# Mutating a minibinder against a Listeria FeS cluster biogenesis protein

The starting design is a 69-residue minibinder that rests its second and third helices, and the loop between them, against a Listeria FeS cluster biogenesis domain-containing protein.

Target: MYIRFTESAKNRLQALRSNLAGQLHLYYDTEGCSCENSGIFTLRLVEAKTAEDNEIDSNIGPVLIKRWTEIFLEEALIIDYDDTAKTMILKSDGQYYNRNLLLVTDKDEVISCPIS

Starting binder: QSEEELMERLFDRVLQYLRDNGLEKISAEEVRREVERLVRALFGYEGMSDEEKFDPIFHYLINYFRNRQ

A model of the two together, with the target as the first chain:
Amino acid sequence: MYIRFTESAKNRLQALRSNLAGQLHLYYDTEGCSCENSGIFTLRLVEAKTAEDNEIDSNIGPVLIKRWTEIFLEEALIIDYDDTAKTMILKSDGQYYNRNLLLVTDKDEVISCPIS
Amino acid sequence: QSEEELMERLFDRVLQYLRDNGLEKISAEEVRREVERLVRALFGYEGMSDEEKFDPIFHYLINYFRNRQ
């Protein structure tokens, strides 16, 4: 499994996290971030890898994932940025997994979206 | 068998969701194919009960079908 961050996505991610510490985790959210958006992937900053985590290779280094949630993802993933909508996107060649990919801190604080 | 029961429950619930939410163009055959694929994949992760497997797959599939527009 591999994630390609586009240049615009890399720039947006750097701007959002600025100097925040942590390792990127592609997190499958089953409880939702308040809305009806349960069962979607988000990006999180986490303190450390756990025994249940695997690493996904990417062009910006490893991204953590909880091992069992890999079943939902294709082998080749793209994280892109829509500059018009001001949103990050998680997709593959064949599907969109999340058109509003949020960055969330380890304390569940949304960095890129104040409401959803 | 619990795998087959999980497939049937997921198939019925996803179809019901699609019908209730105006996504009737998605065929029952496609729903069955996706349910079977995911249930078989998660079956290999033996550490989960049938109850624990239902919600993650259900929510993924309704989002998958909604996001295809």

All structures and binding effects here are computed predictions, not laboratory measurements.

Binder L38, A41 and L42 in helix 2, loop residues Y45 and M48, and P56 and I57 in helix 3 cover a hydrophobic patch formed by target W68, I71 and F72. The backbones of binder P56 and Y60 hydrogen-bond to target Y28, and Y60 also reaches target F72, Q95 and Y97. Binder H59 and N63 meet the target's S38–G39 stretch, while binder Y64 leans on target Q95.

Each mutant is made from, and compared with, the best design so far, called the template.

## N63G and R66K

Problem: Where does N63G/R66K stand against the template in predicted binding?

Solution: Behind it. Glycine loses binder N63's hydrogen bonds to the backbone of target S38 and G39, and lysine gives up binder R66's faint contact with target E36. The lost bonds and glycine's flexibility in a helix are plausible causes, though neither mutation is tested alone.

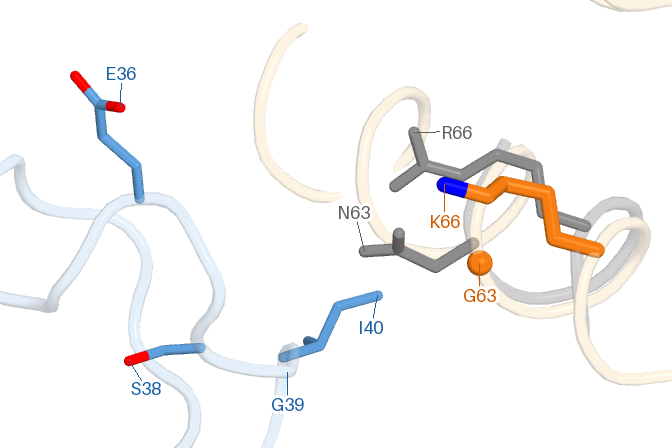
N63G and R66K near target E36, S38 and G39, with old side chains gray, new ones orange and target residues blue. In every panel, a dashed line is a polar contact in that particular model; the text goes by what most predictions agree on, which may be fewer bonds.

## A41S and M48F

Problem: Is A41S/M48F predicted to bind more tightly or more loosely than the template?

Solution: More loosely. Binder positions 41 and 48 still touch target I71 and W68 respectively, although binder I57 leaves target F72. Polar serine or a rigid ring may suit this patch less well, but the contacts do not settle it.

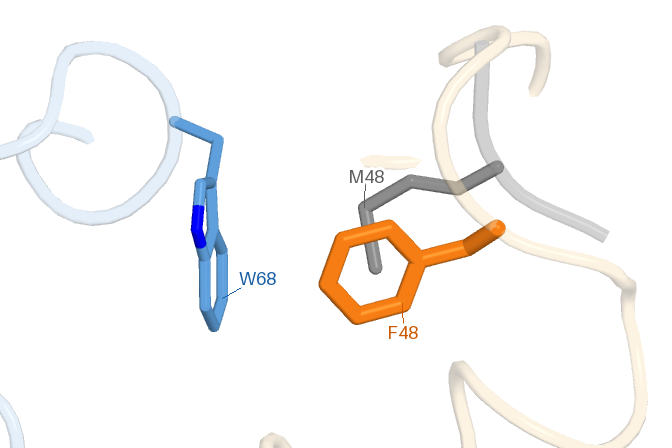
M48F beside target W68.

## H59S and Y60I

Problem: Does H59S/Y60I weaken predicted binding?

Solution: Yes, greatly, and no reliable bound arrangement emerges. Binder H59 rests only on target S38, whereas binder Y60 spans target Y28, F72, Q95 and Y97, so removing that central aromatic ring is the likelier cause.

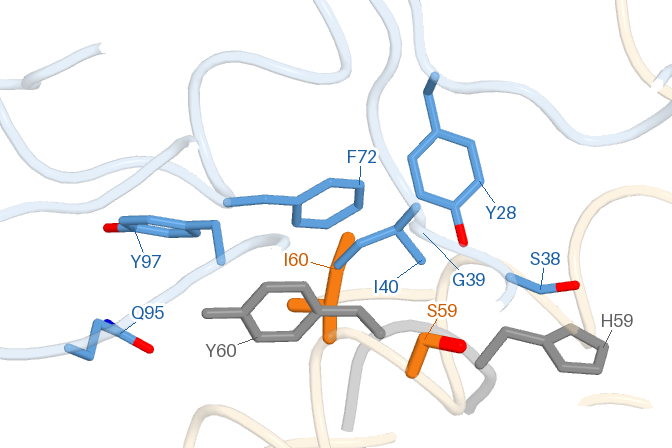
H59S and Y60I with target Y28, S38, F72, Q95 and Y97.

## L38I and Y45L

Problem: Could L38I/Y45L give the binder a tighter predicted hold?

Solution: No, a far looser one, with the binder's placement uncertain. In the template, L38 covers target I71 and F72, and binder Y45 lies against target W68. Branching nearer the backbone at 38, losing the ring at 45, or both may spoil this fit.

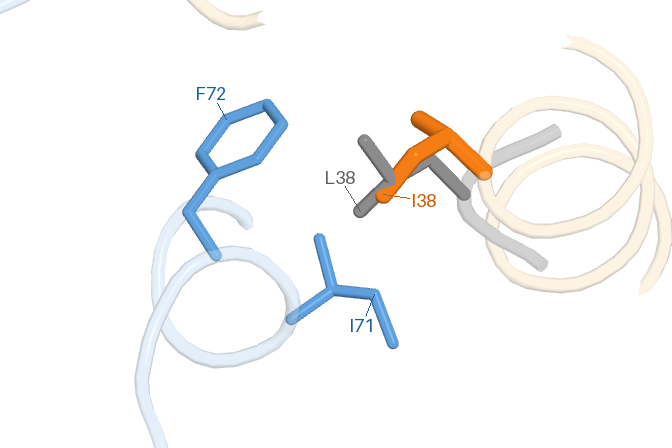
L38I beside target I71 and F72.

## Y64L

Problem: Where does Y64L fall relative to the template in modelled binding?

Solution: About level, so the template stays. Leucine leans on target Q95 as tyrosine does, and binder N67 gains a hydrogen bond to target Y97's backbone. This helix 3 position appears not to require a ring.

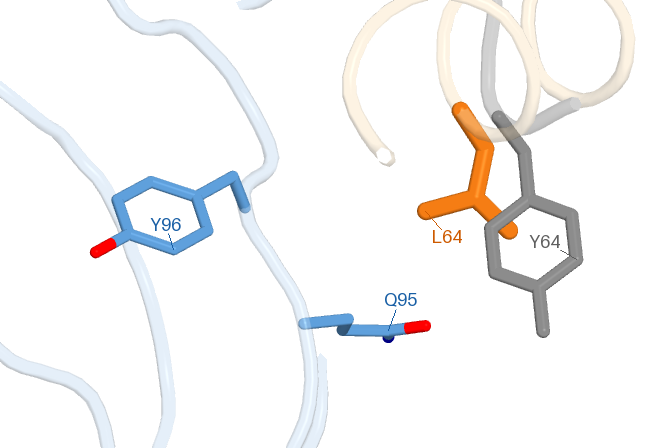
Y64L beside target Q95 and Y96.

## N63I and Q69M

Problem: Is N63I/Q69M expected to be a tighter or a looser binder?

Solution: Neither; predicted affinity roughly matches the template's. Binder position 63 trades hydrogen bonds to target S38 and G39 for packing against target I40. The terminal residue stops grazing target R99, and binder I57 and H59 lose their contacts. The new hydrophobic contact may offset these losses.

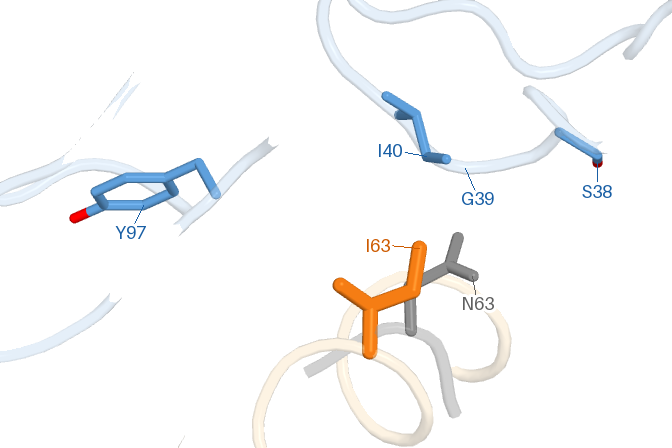
N63I with target S38, G39, I40 and Y97.

## L38E and Y64R

Problem: Does L38E/Y64R weaken computed binding?

Solution: Yes, severely, and the complex cannot be modelled with confidence. Glutamate puts a charge where binder L38 meets hydrophobic target I71 and F72, which is probably costly. Arginine, replacing the ring beside target Q95, may contribute too.

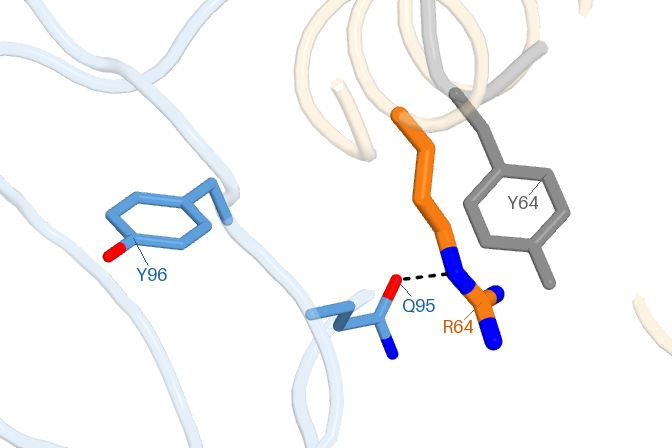
Y64R beside target Q95 and Y96.

## H59D

Problem: Could H59D tighten the modelled hold?

Solution: No, it stays similar. Aspartate hydrogen-bonds to target S38 where histidine simply rests against it, and binder I57 leaves target F72. The exchange seems roughly even, and the template is unchanged.

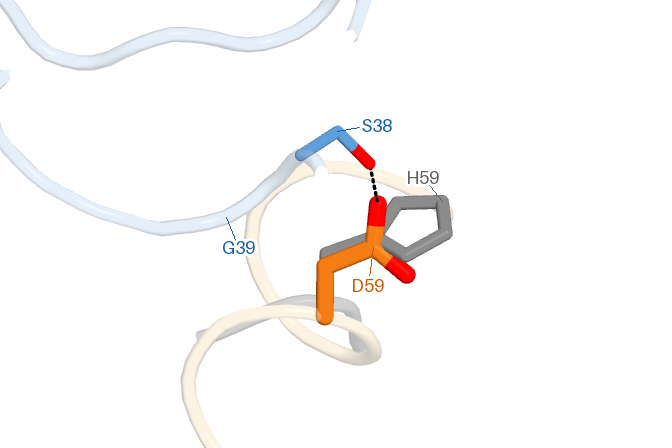
H59D beside target S38 and G39.

## P56V and R66D

Problem: How does P56V/R66D compare with the template in predicted binding?

Solution: It falls behind. Valine keeps proline's contacts with target Y28 and W68 but swaps target T30 for F72, while aspartate drops the faint touch on target E36. Binder R37 and N67 gain hydrogen bonds to the target backbone, and binder I57 and H59 lose contacts. These mixed changes reveal no single cause.

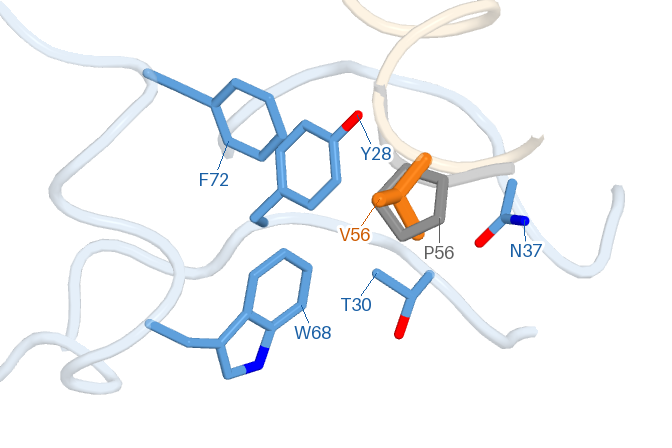
P56V with target Y28, T30, W68 and F72.

## L42Q and I57L

Problem: Is predicted binding tighter or looser with L42Q/I57L?

Solution: Far looser, with no dependable placement on the target. Binder L42 normally sits against target W68 and I71, and binder I57 against target F72. Glutamine's polar amide probably suits that oily surface poorly, although the reshaped side chain at 57 may also matter.

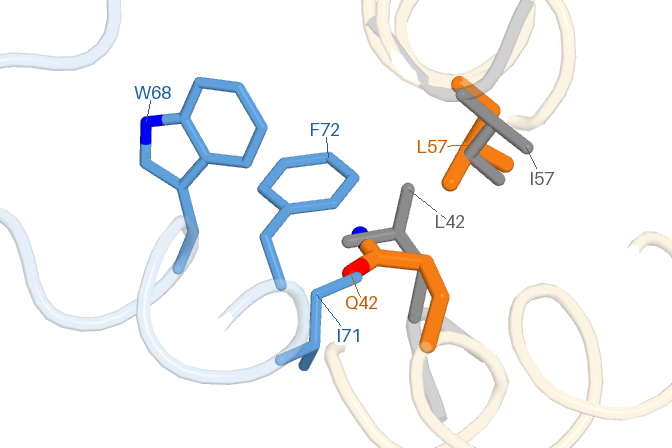
L42Q and I57L with target W68, I71 and F72.

## P56V

Problem: Does P56V alone weaken predicted binding?

Solution: Yes, it does. Valine retains the backbone hydrogen bond to target Y28 and the packing against target T30 and W68, while binder I57 leaves target F72. The contacts explain little; valine's branching near the backbone may sit awkwardly in helix 3.

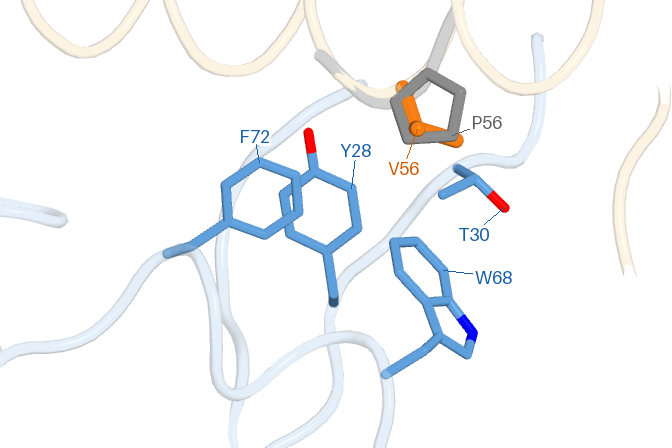
P56V among target Y28, T30, W68 and F72.

## P56A

Problem: Could P56A give the binder a tighter predicted hold?

Solution: Yes, and this mutant becomes the template. Alanine keeps the backbone bond to target Y28 and still touches target W68, though it misses target T30 and binder I57 leaves target F72. Added contact therefore cannot explain the gain. A small, helix-friendly residue may seat better here than proline or valine.

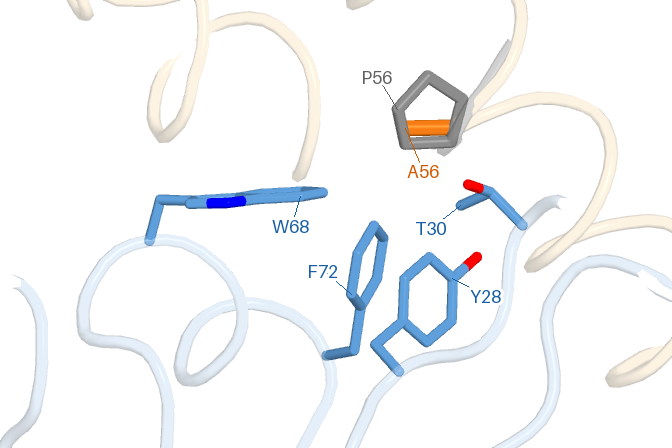
P56A among target Y28, T30, W68 and F72.

## Y64R and R66H

Problem: Where does Y64R/R66H stand against the new template in computed binding?

Solution: Behind it. Arginine at 64 replaces packing against target Q95 with a hydrogen bond, and binder N63 gains contact with target I40. Position 66 has no lasting contact before or after. Since leucine is tolerated at 64, nonpolar packing may serve better there than a flexible, charged side chain.

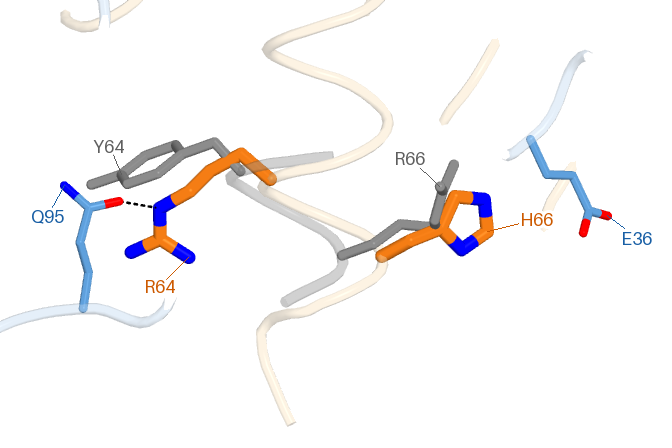
Y64R and R66H with target E36 and Q95.

## A41I and A56P

Problem: Is A41I/A56P modelled as a tighter or a looser binder?

Solution: Much looser. Isoleucine still touches target I71, and proline keeps target Y28 and W68 while joining binder I57 against target F72. The contacts do not explain the drop. Undoing P56A probably accounts for some of it, and extra bulk at 41 may crowd helix 2.

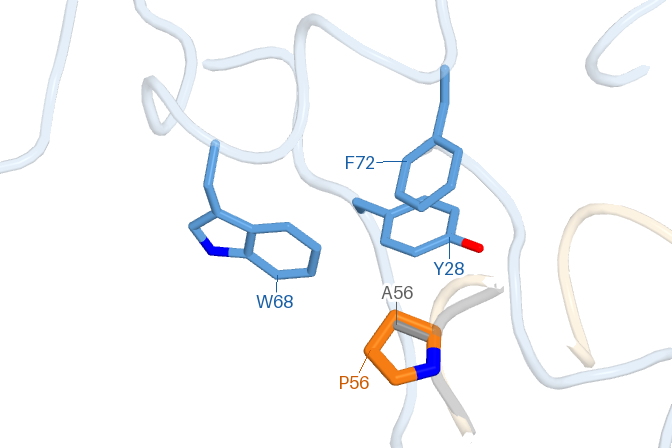
A56P with target Y28, W68 and F72.

## I62R and R68N

Problem: Does I62R/R68N weaken predicted binding?

Solution: No, it is predicted to strengthen it, and both mutations join P56A in the template. Neither old residue engages the target steadily. Now binder R62 hydrogen-bonds to target S38's backbone, while binder N68, in the tail, rests against target Q95 and Y96 and bonds to the latter's backbone. Binder H59, N63 and N67 also gain contacts. Anchoring two target loops plausibly helps, though the credit cannot be divided.

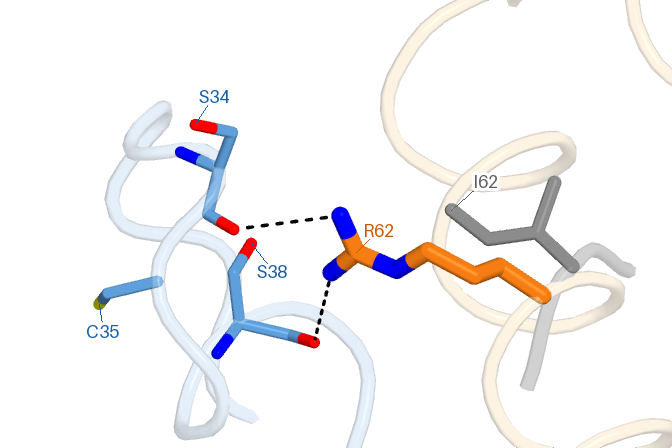
I62R near target S34, C35 and S38.

## N63V

Problem: Could N63V tighten the expected hold?

Solution: No, the predicted hold loosens. Valine touches target G39 and I40 but cannot make asparagine's hydrogen bonds to the target backbone. Binder H59 loses its bond to target S38, and binder N68 its packing against target Y96. Valine may compensate less well than the larger isoleucine, although that was tried in a pair on an earlier template.

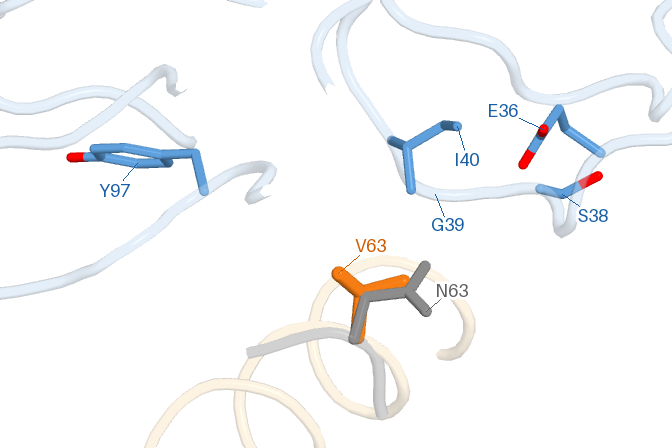
N63V with target S38, G39 and I40.

## L38V and M48F

Problem: Where does L38V/M48F fall relative to the template in predicted binding?

Solution: Far behind. Valine still touches target F72 and phenylalanine target W68, but binder L42 and A56 both lose that tryptophan, and binder H59 loses its bond to target S38. New contacts from binder R62 and R66 to target E36 apparently cannot repay the disturbed hydrophobic packing.

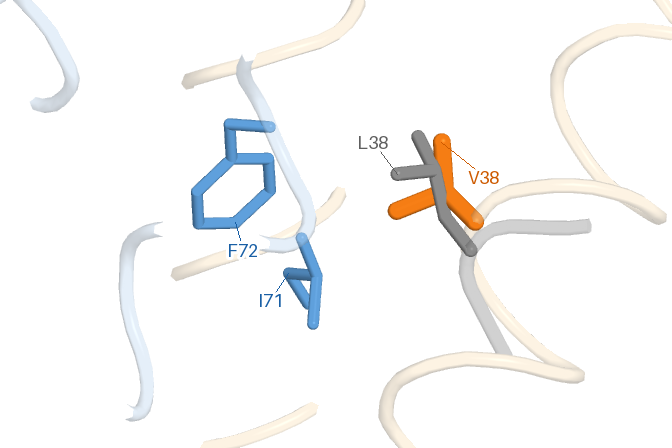
L38V beside target I71 and F72.

## Y60F and N67L

Problem: Is Y60F/N67L predicted to be a tighter or a looser binder?

Solution: Tighter, and both mutations enter the template. Lacking the hydroxyl, binder F60 gives up hydrogen bonds to target F72 and Q95, but keeps its backbone bond to target Y28 and nestles among target Y28, F72 and Y97. Binder L67 trades hydrogen bonds to target Y97 and R99 for packing against both, while still touching target Y96. Binder Y64 now bonds to target Q95, and binder H59 loses its bond to target S38. Better nonpolar packing from either mutation may explain the gain.

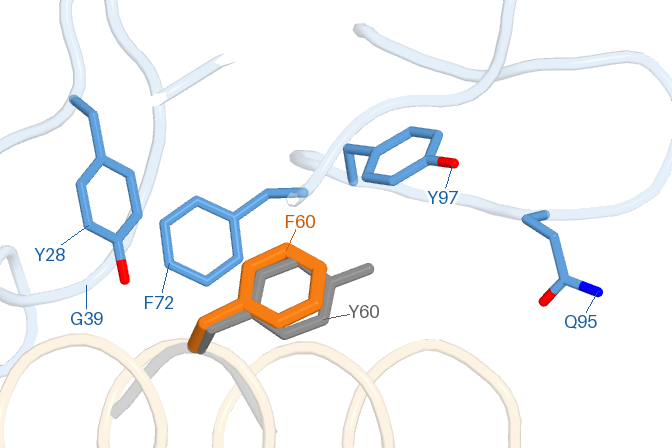
Y60F among target Y28, F72, Q95 and Y97.

## The resulting design

The best design carries P56A, Y60F, I62R, N67L and R68N. It is predicted to bind far better than the start, with a confidently modelled interface.

Final binder: QSEEELMERLFDRVLQYLRDNGLEKISAEEVRREVERLVRALFGYEGMSDEEKFDAIFHFLRNYFRLNQ

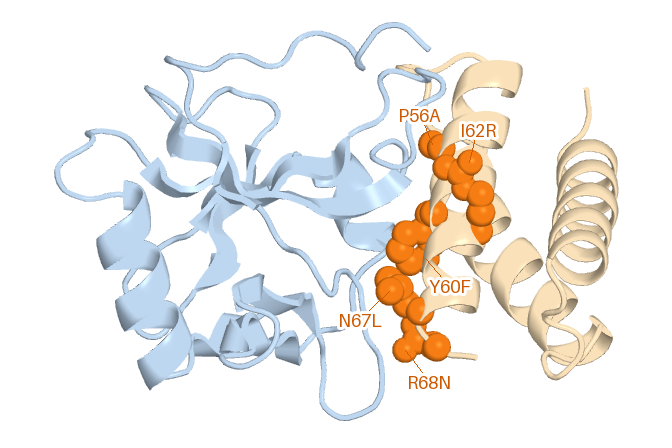
The final complex, with the target pale blue, the binder pale orange and side chains that differ from the start as orange spheres.

## What this target wants

The predictions favor close hydrophobic cover of target W68, I71 and F72 by binder L38, A41, L42, Y45 and M48. Every mutant altering this group fares worse, though each carries two mutations.

In binder helix 3, they favor alanine at 56 and an aromatic ring at 60, both bonding to target Y28 through their backbones. Binder R62 and N63 supply hydrogen bonds to the target's S38–G39 backbone. Along target Q95–R99, the favored binder residues are tyrosine or leucine at 64, leucine at 67 and asparagine at 68. The gains involving 60, 62, 67 and 68 are seen only in pairs.

The predictions argue directly against valine at binder 56 or 63. Paired mutations also suggest avoiding polar or reshaped side chains over the hydrophobic patch, extra bulk at 41, loss of the ring at 60, glycine at 63 and arginine at 64.